# A helical minibinder against a Botrimarina gamma-glutamylcyclotransferase family protein

The target was a gamma-glutamylcyclotransferase family protein from Botrimarina, possibly a single domain of it. The site ran from a stretch around A21 and H22, across Y54 and the acidic pair E87 and E98, to a loop spanning G47 to R53. The starting binder had 73 residues and approached mainly through helices 1 and 4 and the loop after helix 1.

Target sequence: MSDACDHLFVYGTLKSGFDNAHAIALRHAATLVGPAVLCGRMYLVQGPRGSMRYPAVTEPLHDSDTVRGELYRLHDERVLSRLDLYEGCGPVSPTPHEYRRVVAEVVVNPTEAMLAYVYLYSGPTDGLRRLEKGVFPPVASSP

Starting binder: GKALLARLIRRALRFENEPTVRRLEAAKARVEGQSIDDILDDVERILAPAAGPEQARTIVDDMREELRRAAAQ

Predicted complex (target, then binder):
């Protein structure tokens, strides 16, 4: 058995509540384990009028920076090649890449952590809205 | 330019069902060989059935604005 991790942590449009082509492909190739937490800092990427909203997670700046997401156990790791292309970090993806796939520790419960693949954002964060609760989609501001 | 347009189309892929993804990928493949305006018109037409015409227009207007801002730098 290789040393490769067989879990994927997702925090955005790949989460189980989304029905885009990539989230569906993931669900065919993996089993949802449940919620998990990553140390990281979450921002919102969007167009000027708020279109195409998705989260960007970077390494934490403080130990308290957390991202809430979902952990999948992969049964067919070939799905990672598909996801790499969509995240802009596949072998033929132009540089600089918007995301990179890394291995990071995620917490499943207060006494259990495990390693998972994570797509971390590699683009600029200047001007991006911080999602301080570490949850996507963000809680709507309501008058 | 055209490299940014291809990245913007890739961003739109995140939200779409498989038939729409395939059509957007085909449009992205034509970016080098067609004008930016023609590609954007195609993208709007591709998105409209699933997202609705007003949302498709908003997405493409945002792409145009990002392209405009990049050209001004």
């Amino acid at each position: 058995m290789s040393d490769a991790c067989d879990h994927l942590f997702v925090y955005g449009t790949l989460k189980s509540g989304f029905d885009n082509a990539h989230a569906i492909a993931l669900r065919h190739a993996a089993t949802l384990v449940g919620p998990a937490v990553l140390c990281g800092r979450m921002y919102l990427v969007q167009g000027p009028r708020g279109s195409m909203r998705y989260p960007a997670v970077t390494e934490p700046l403080h130990d308290s920076d957390t991202v809430r997401g979902e952990l999948y156990r992969l049964h067919d790791e070939r799905v990672l090649s598909r996801l790499d292309l969509y995240e802009g970090c596949g072998p033929v993806s132009p540089t600089p890449h918007e995301y990179r796939r890394v291995v990071a520790e995620v917490v499943v419960n207060p006494t259990e952590a495990m390693l998972a693949y994570v797509y971390l954002y590699s683009g600029p964060t200047d001007g991006l809205r911080r999602l301080e609760k570490g949850v996507f989609p963000p809680v709507a501001s309501s008058p | 330019g055209k490299a940014l347009l291809a990245r913007l189309i890739r961003r739109a892929l995140r939200f779409e069902n498989e038939p729409t993804v395939r059509r957007l990928e085909a449009a992205k493949a034509r970016v080098e060989g067609q004008s930016i305006d023609d590609i954007l018109d195609d993208v709007e037409r591709i998105l409209a059935p699933a997202a609705g015409p007003e949302q498709a227009r908003t997405i493409v207007d945002d792409m145009r604005e990002e392209l405009r801002r990049a050209a001004a730098q």

All structures, and whether each change helped or hurt binding, were computed predictions that no measurement confirmed. Each mutant was compared with the baseline, the best design up to that point. Every replacement was in the binder.

## The two contact helices

The first mutant combined R11W and R14Y in helix 1. Both arginines had packed against the target's Y54 and formed salt bridges with its E98; R11 also hydrogen-bonded to Y54, while R14 reached target E87 and made a backbone hydrogen bond with N20. The pair was computed to be strongly unfavorable, and the baseline stayed. No reliable pose emerged, probably because neutral aromatic rings could not replace two positive charges facing glutamates.

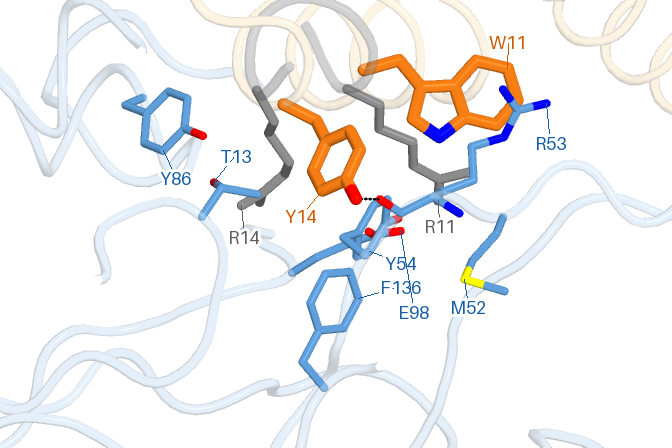
R11W and R14Y near target Y54 and E98, with old side chains in gray, new ones in orange and target residues in blue. Throughout, dashed lines are the polar contacts of just the one model drawn; some don't hold up in repeat predictions, and the text doesn't count them.

Next came N17L and D62Y. N17 had only grazed the target's A21, whereas D62, in helix 4, lay against target G47, P48 and R49, with a salt bridge to R49 and hydrogen bonds to the R49 and S51 backbone and the S51 side chain. This mutant was also computed to be highly unfavorable, with no dependable placement. Losing the carboxylate that held so much of that loop seemed the likelier cause.

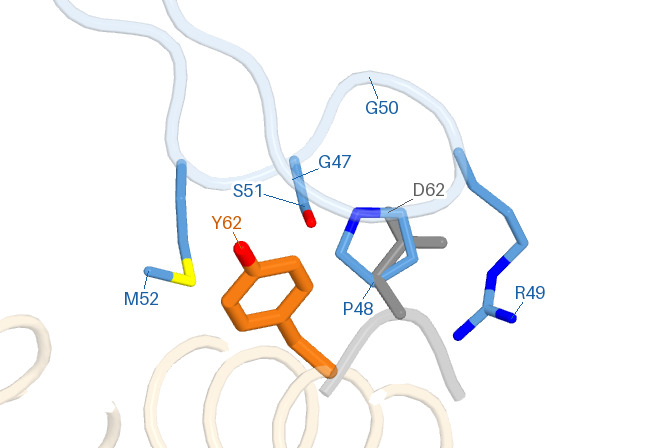
D62Y beside the target loop from G47 to M52.

R14K altered the arginine between the target's glutamates, and E66L altered a helix 4 residue resting on target P48. The computed effect was neutral, so neither was kept. K14 preserved the contacts with N20, Y54 and E87 but lost E98, and L66 still lay on P48. Retaining the positive charge may have been enough, though a small loss and a small gain could have canceled.

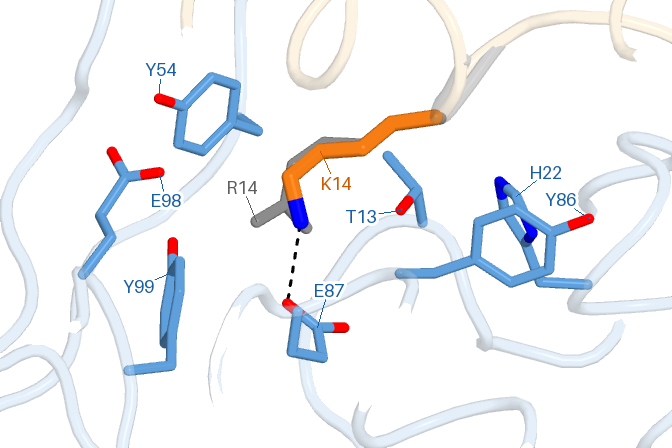
R14K among target Y54, E87 and E98.

A12Q and L13I changed neighbors in helix 1, where A12 had brushed the target's M52 and L13 had made a backbone hydrogen bond with its H22. Together they were computed to be very unfavorable. The binding geometry became uncertain, which the old contacts did little to explain, although beta-branched isoleucine generally suits a helix less well than leucine.

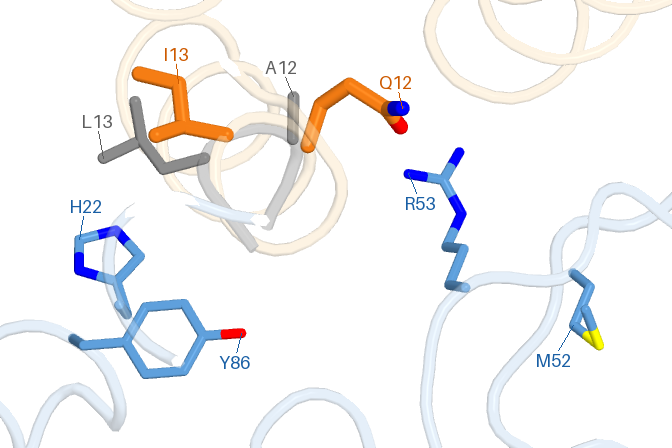
L13I and A12Q near target H22, M52 and Y86.

In helix 4, Q55D replaced a residue with no steady target contact, and D62K replaced the aspartate holding the target's R49 and S51. A large unfavorable change was computed, and the complex could not be modelled with confidence. Lysine would have set a positive charge beside R49 and could not accept the loop's hydrogen bonds.

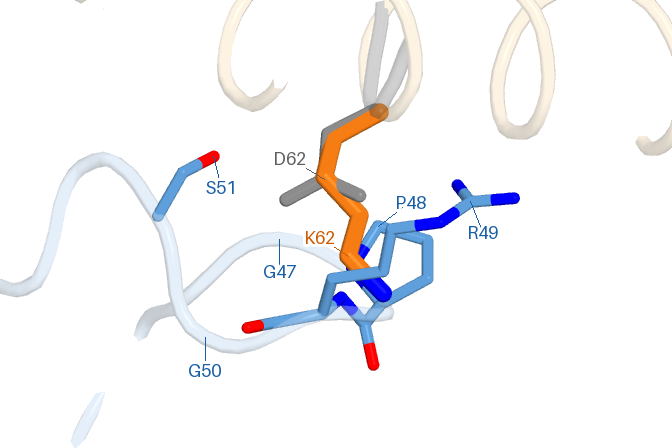
D62K laid onto the baseline pose, beside target R49 and S51.

F15P was paired with R69M. F15 had nestled among the target's T13, M52, R53 and Y54, and R69 had lain against its P48. The combination was computed to be severely unfavorable and gave no trustworthy pose. Proline removed a well-packed ring and a backbone NH at the end of helix 1, either of which could have mattered.

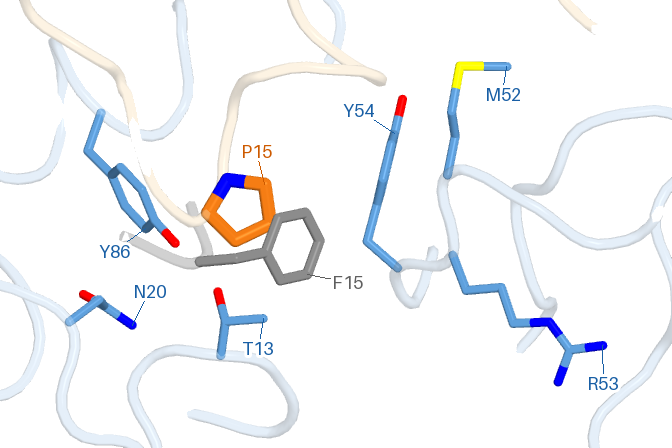
F15P near target T13, M52, R53 and Y54.

## Around the target's R49 and M52

T58N and D61E modified two helix 4 residues at the fringe of the site: both had skimmed the target's R49, and T58 also its S51. The pair was computed to make essentially no difference and was not adopted. N58 still grazed S51 and E61 still grazed R49, so these polar exchanges apparently added nothing substantial.

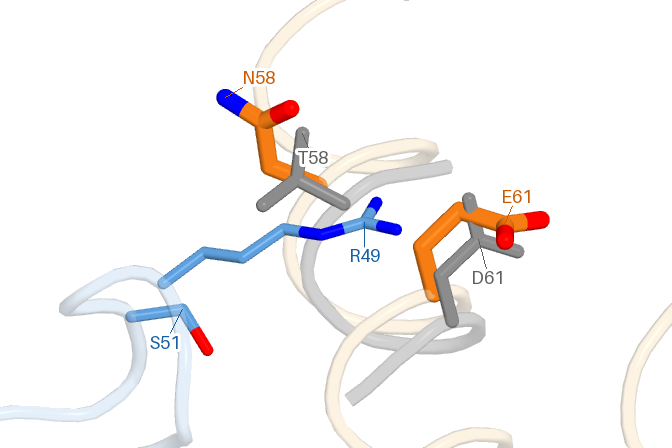
T58N and D61E next to target R49 and S51.

A12F and M63W enlarged two residues facing the target's M52, which A12 had touched lightly and M63 had packed against. The result was computed to be strongly unfavorable, with no convincing bound arrangement. M52 was already surrounded by the binder's F15, I59 and M63, and two large rings may have overfilled the space.

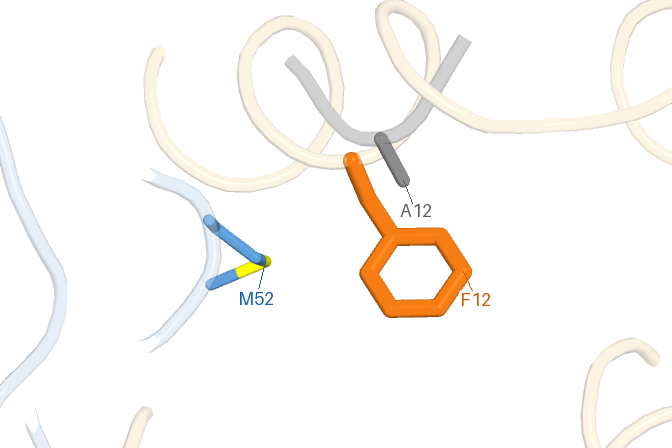
A12F beside target M52.

## The loop after helix 1 and its flanks

E16K came with E25Q. E16, in the loop, had shared a main-chain hydrogen bond with the target's A21, while E25 in helix 2 had no lasting target contact. This mutant was computed to be unfavorable. K16 kept the hydrogen bond and Q25 stayed clear of the target, so the contacts offered no explanation; the shift toward positive charge was one possibility.

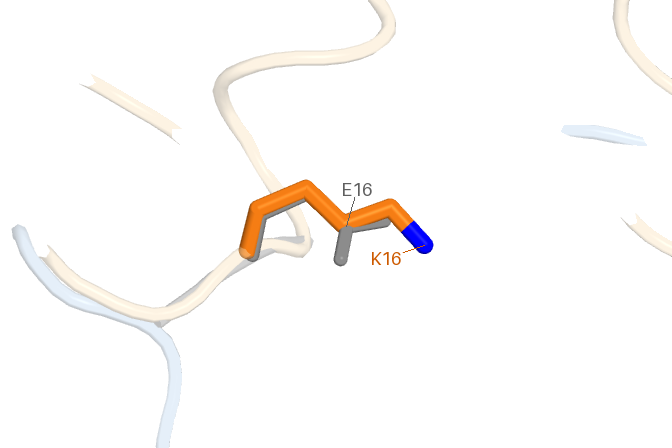
E16K, with no target residue close enough to be drawn.

F15Y added a hydroxyl to the ring lying between the target's T13, M52, R53 and Y54, while E25D shortened the non-contacting glutamate. Here too the computed change was unfavorable. Y15 retained T13 and R53, gained target F18 and hydrogen-bonded to the R53 backbone, but left M52 and Y54. The new polar contact may not have repaid the lost packing.

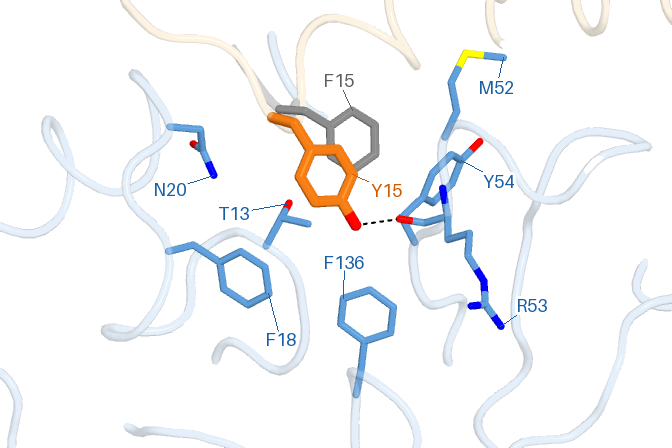
F15Y among target T13, F18, M52, R53 and Y54.

L13G and E16K involved the residues whose backbones bonded to the target's H22 and A21, respectively. They were computed to be unfavorable together. K16 again held A21, but G13 merely brushed H22. Glycine may have loosened the helix, although E16K, now present in two poorer mutants, could have shared the blame.

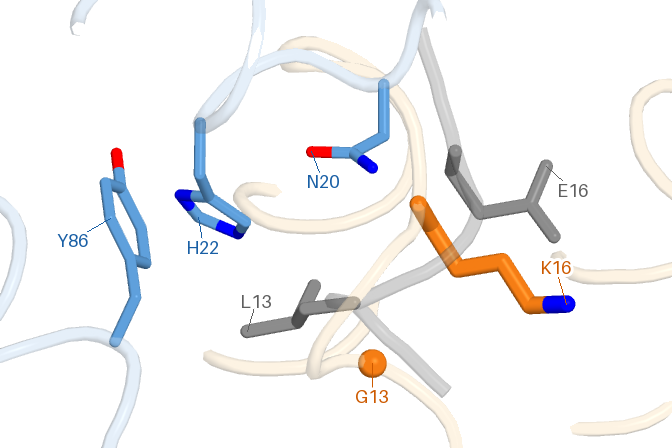
L13G and E16K near target N20, H22 and Y86.

N17P and E18D sat where the loop entered helix 2. N17 had been marginally in touch with the target's A21, and E18 had packed on A21 and formed a salt bridge with target R82. The computed outcome was unfavorable. Both A21 contacts survived but the salt bridge did not, suggesting that aspartate was too short to reach R82.

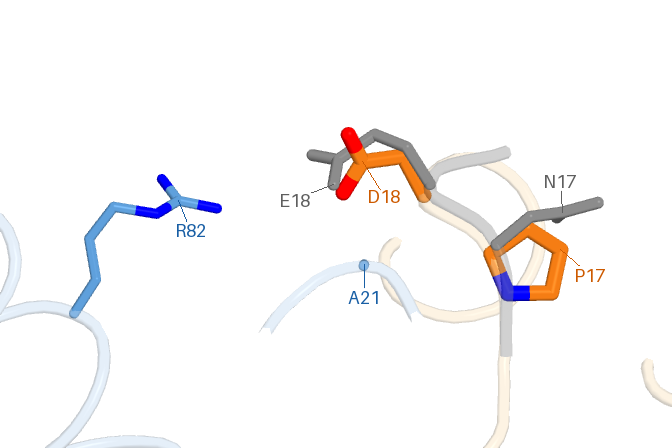
N17P and E18D with target A21 and R82.

## Helix 1 and the acidic patch

R10F was combined with A12Q. R10 had lain on the target's G88 and paired with its E98, while A12 had just reached M52. The mutant was computed to be highly unfavorable. F10 spread over target L85, Y86 and G88, and Q12 packed on M52, so extra contact did not mean better predicted binding. The lost salt bridge may have counted, but A12Q had also appeared in an earlier, much poorer mutant.

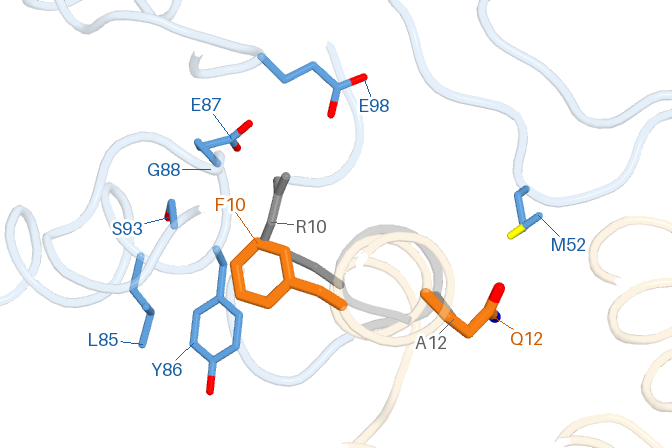
R10F and A12Q near target M52, L85, Y86, G88 and E98.

L13M and R14V replaced the leucine bonded through its backbone to the target's H22 and the arginine bridging its E87 and E98. A steeply unfavorable change was computed, and the binder found no well-defined position. Valine, short and uncharged, presumably left both glutamates without this partner.

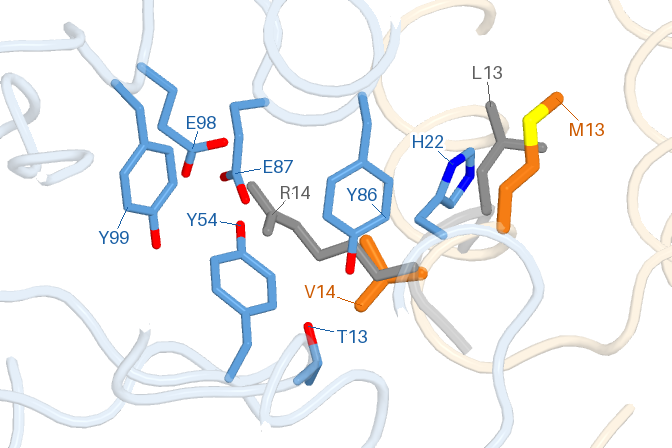
L13M and R14V near target H22, Y54, E87 and E98.

R10G and R14Q exchanged two arginines that had both paired with the target's E98. This was computed to be very unfavorable, again without a credible pose. Glutamine could donate hydrogen bonds but supplied no charge, and glycine probably weakened the helix as well.

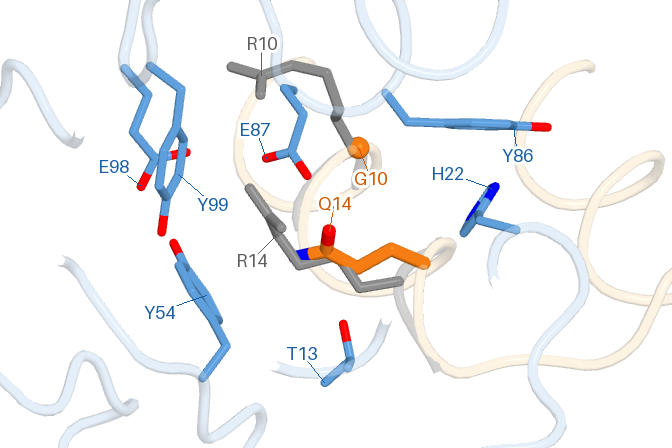
R10G and R14Q laid onto the baseline pose, near target Y54, E87 and E98.

R14N returned to the arginine facing target E87 and E98, this time alongside E25D, away from the interface. The pair was computed to be strongly unfavorable, and its placement was unreliable. E25D had earlier been part of a milder setback, which pointed toward R14N. Among the replacements at position 14, only lysine had appeared in a mutant that matched the baseline, consistent with a need for a long, positive side chain.

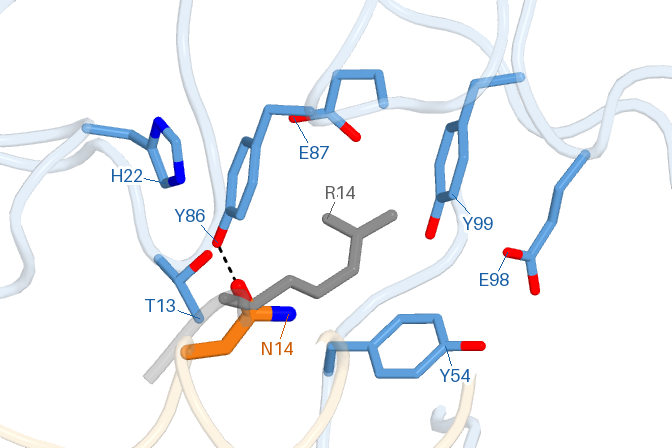
R14N facing target Y54, E87 and E98.

## The connecting loop and the helical faces

E16P and N17Q changed the loop, where E16 had bonded to the backbone of the target's A21 and N17 had scarcely touched that residue. The pair was computed to be favorable and became the baseline. P16 kept the main-chain bond, and Q17 gained a hydrogen bond to the backbone of target D19, although binder F15 lost its packing on target Y54. Proline may have stiffened the loop while the longer amide reached a new partner, but their contributions were not separated.

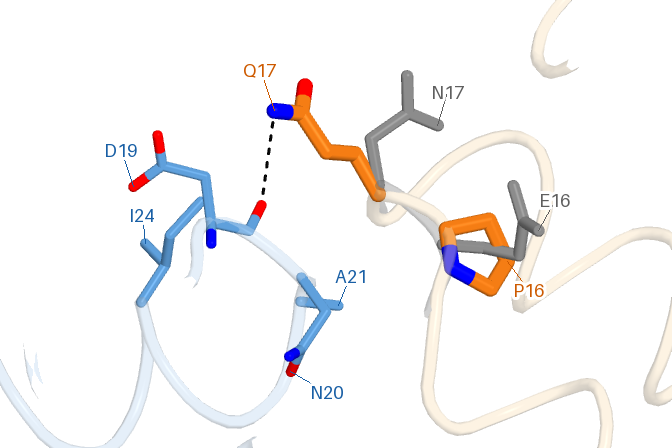
E16P and N17Q beside target D19, N20, A21 and I24.

On this new baseline, R11F and I59F were tried. R11 had engaged the target's Y54 and E98, and I59 in helix 4 had packed against its M52. The computed effect was severely unfavorable, with no secure pose, and both were dropped. As with tryptophan, a ring at position 11 could not form the salt bridge, and F59 may have crowded M52.

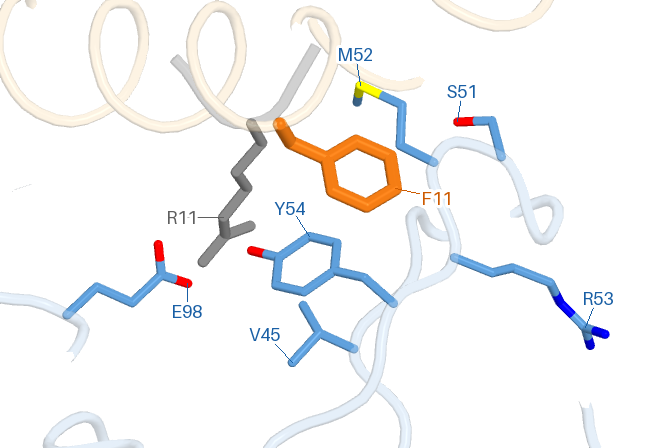
R11F laid onto the baseline pose, near target M52, Y54 and E98.

D61L and E66L replaced two acidic residues in helix 4, the first lightly touching the target's R49 and the second lying on its P48. The mutant was computed to be favorable, and both replacements were carried forward. L61 packed against R49 and made a backbone hydrogen bond with it, while L66 stayed on P48. Leucine plausibly suited the proline ring and the aliphatic stem of the arginine. The new contacts belonged to L61, but neither replacement was tested alone.

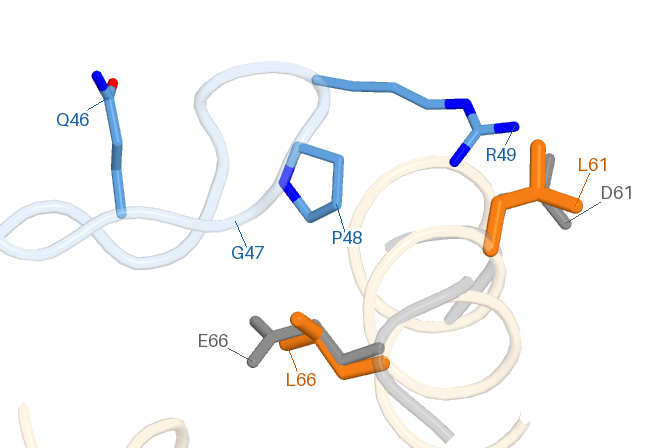
D61L and E66L along target G47, P48 and R49.

## The complete interface

The best design carried E16P, N17Q, D61L and E66L. It was computed to be far more favorable than the start, with a confidently modelled interface.

Final binder: GKALLARLIRRALRFPQEPTVRRLEAAKARVEGQSIDDILDDVERILAPAAGPEQARTIVLDMRELLRRAAAQ

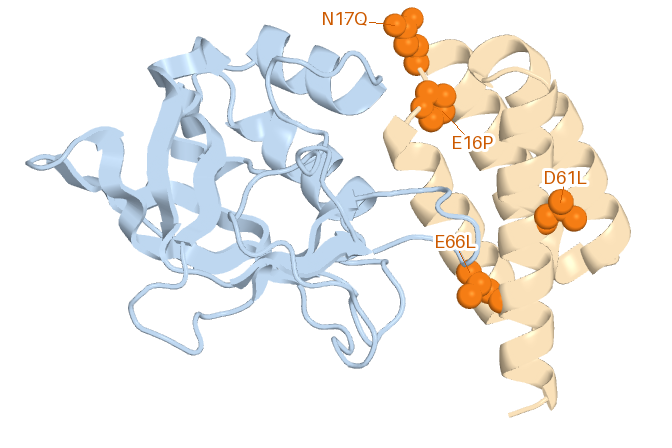
The final complex, with the target in pale blue, the binder in pale orange and the changed side chains as orange spheres.

The predictions favored long, positive side chains at binder positions 11 and 14, facing the target's Y54, E87 and E98. R10 also remained, though it ended up packing on target G88 without its salt bridge. They favored aspartate at 62 to hold the target's R49 and S51, glutamate at 18 to reach its R82, and F15, I59 and M63 around its M52. At the edges, they preferred proline and glutamine at 16 and 17, near target A21 and D19, and leucines at 61 and 66, against target R49 and P48.

They disfavored mutants that neutralized the helix 1 arginines, removed the carboxylate at 62, shortened E18, replaced L13 or F15, put lysine at 16, or added bulk around the target's M52. Because every mutant carried two replacements, these preferences were inferred from pairs, with the most consistent evidence at position 14.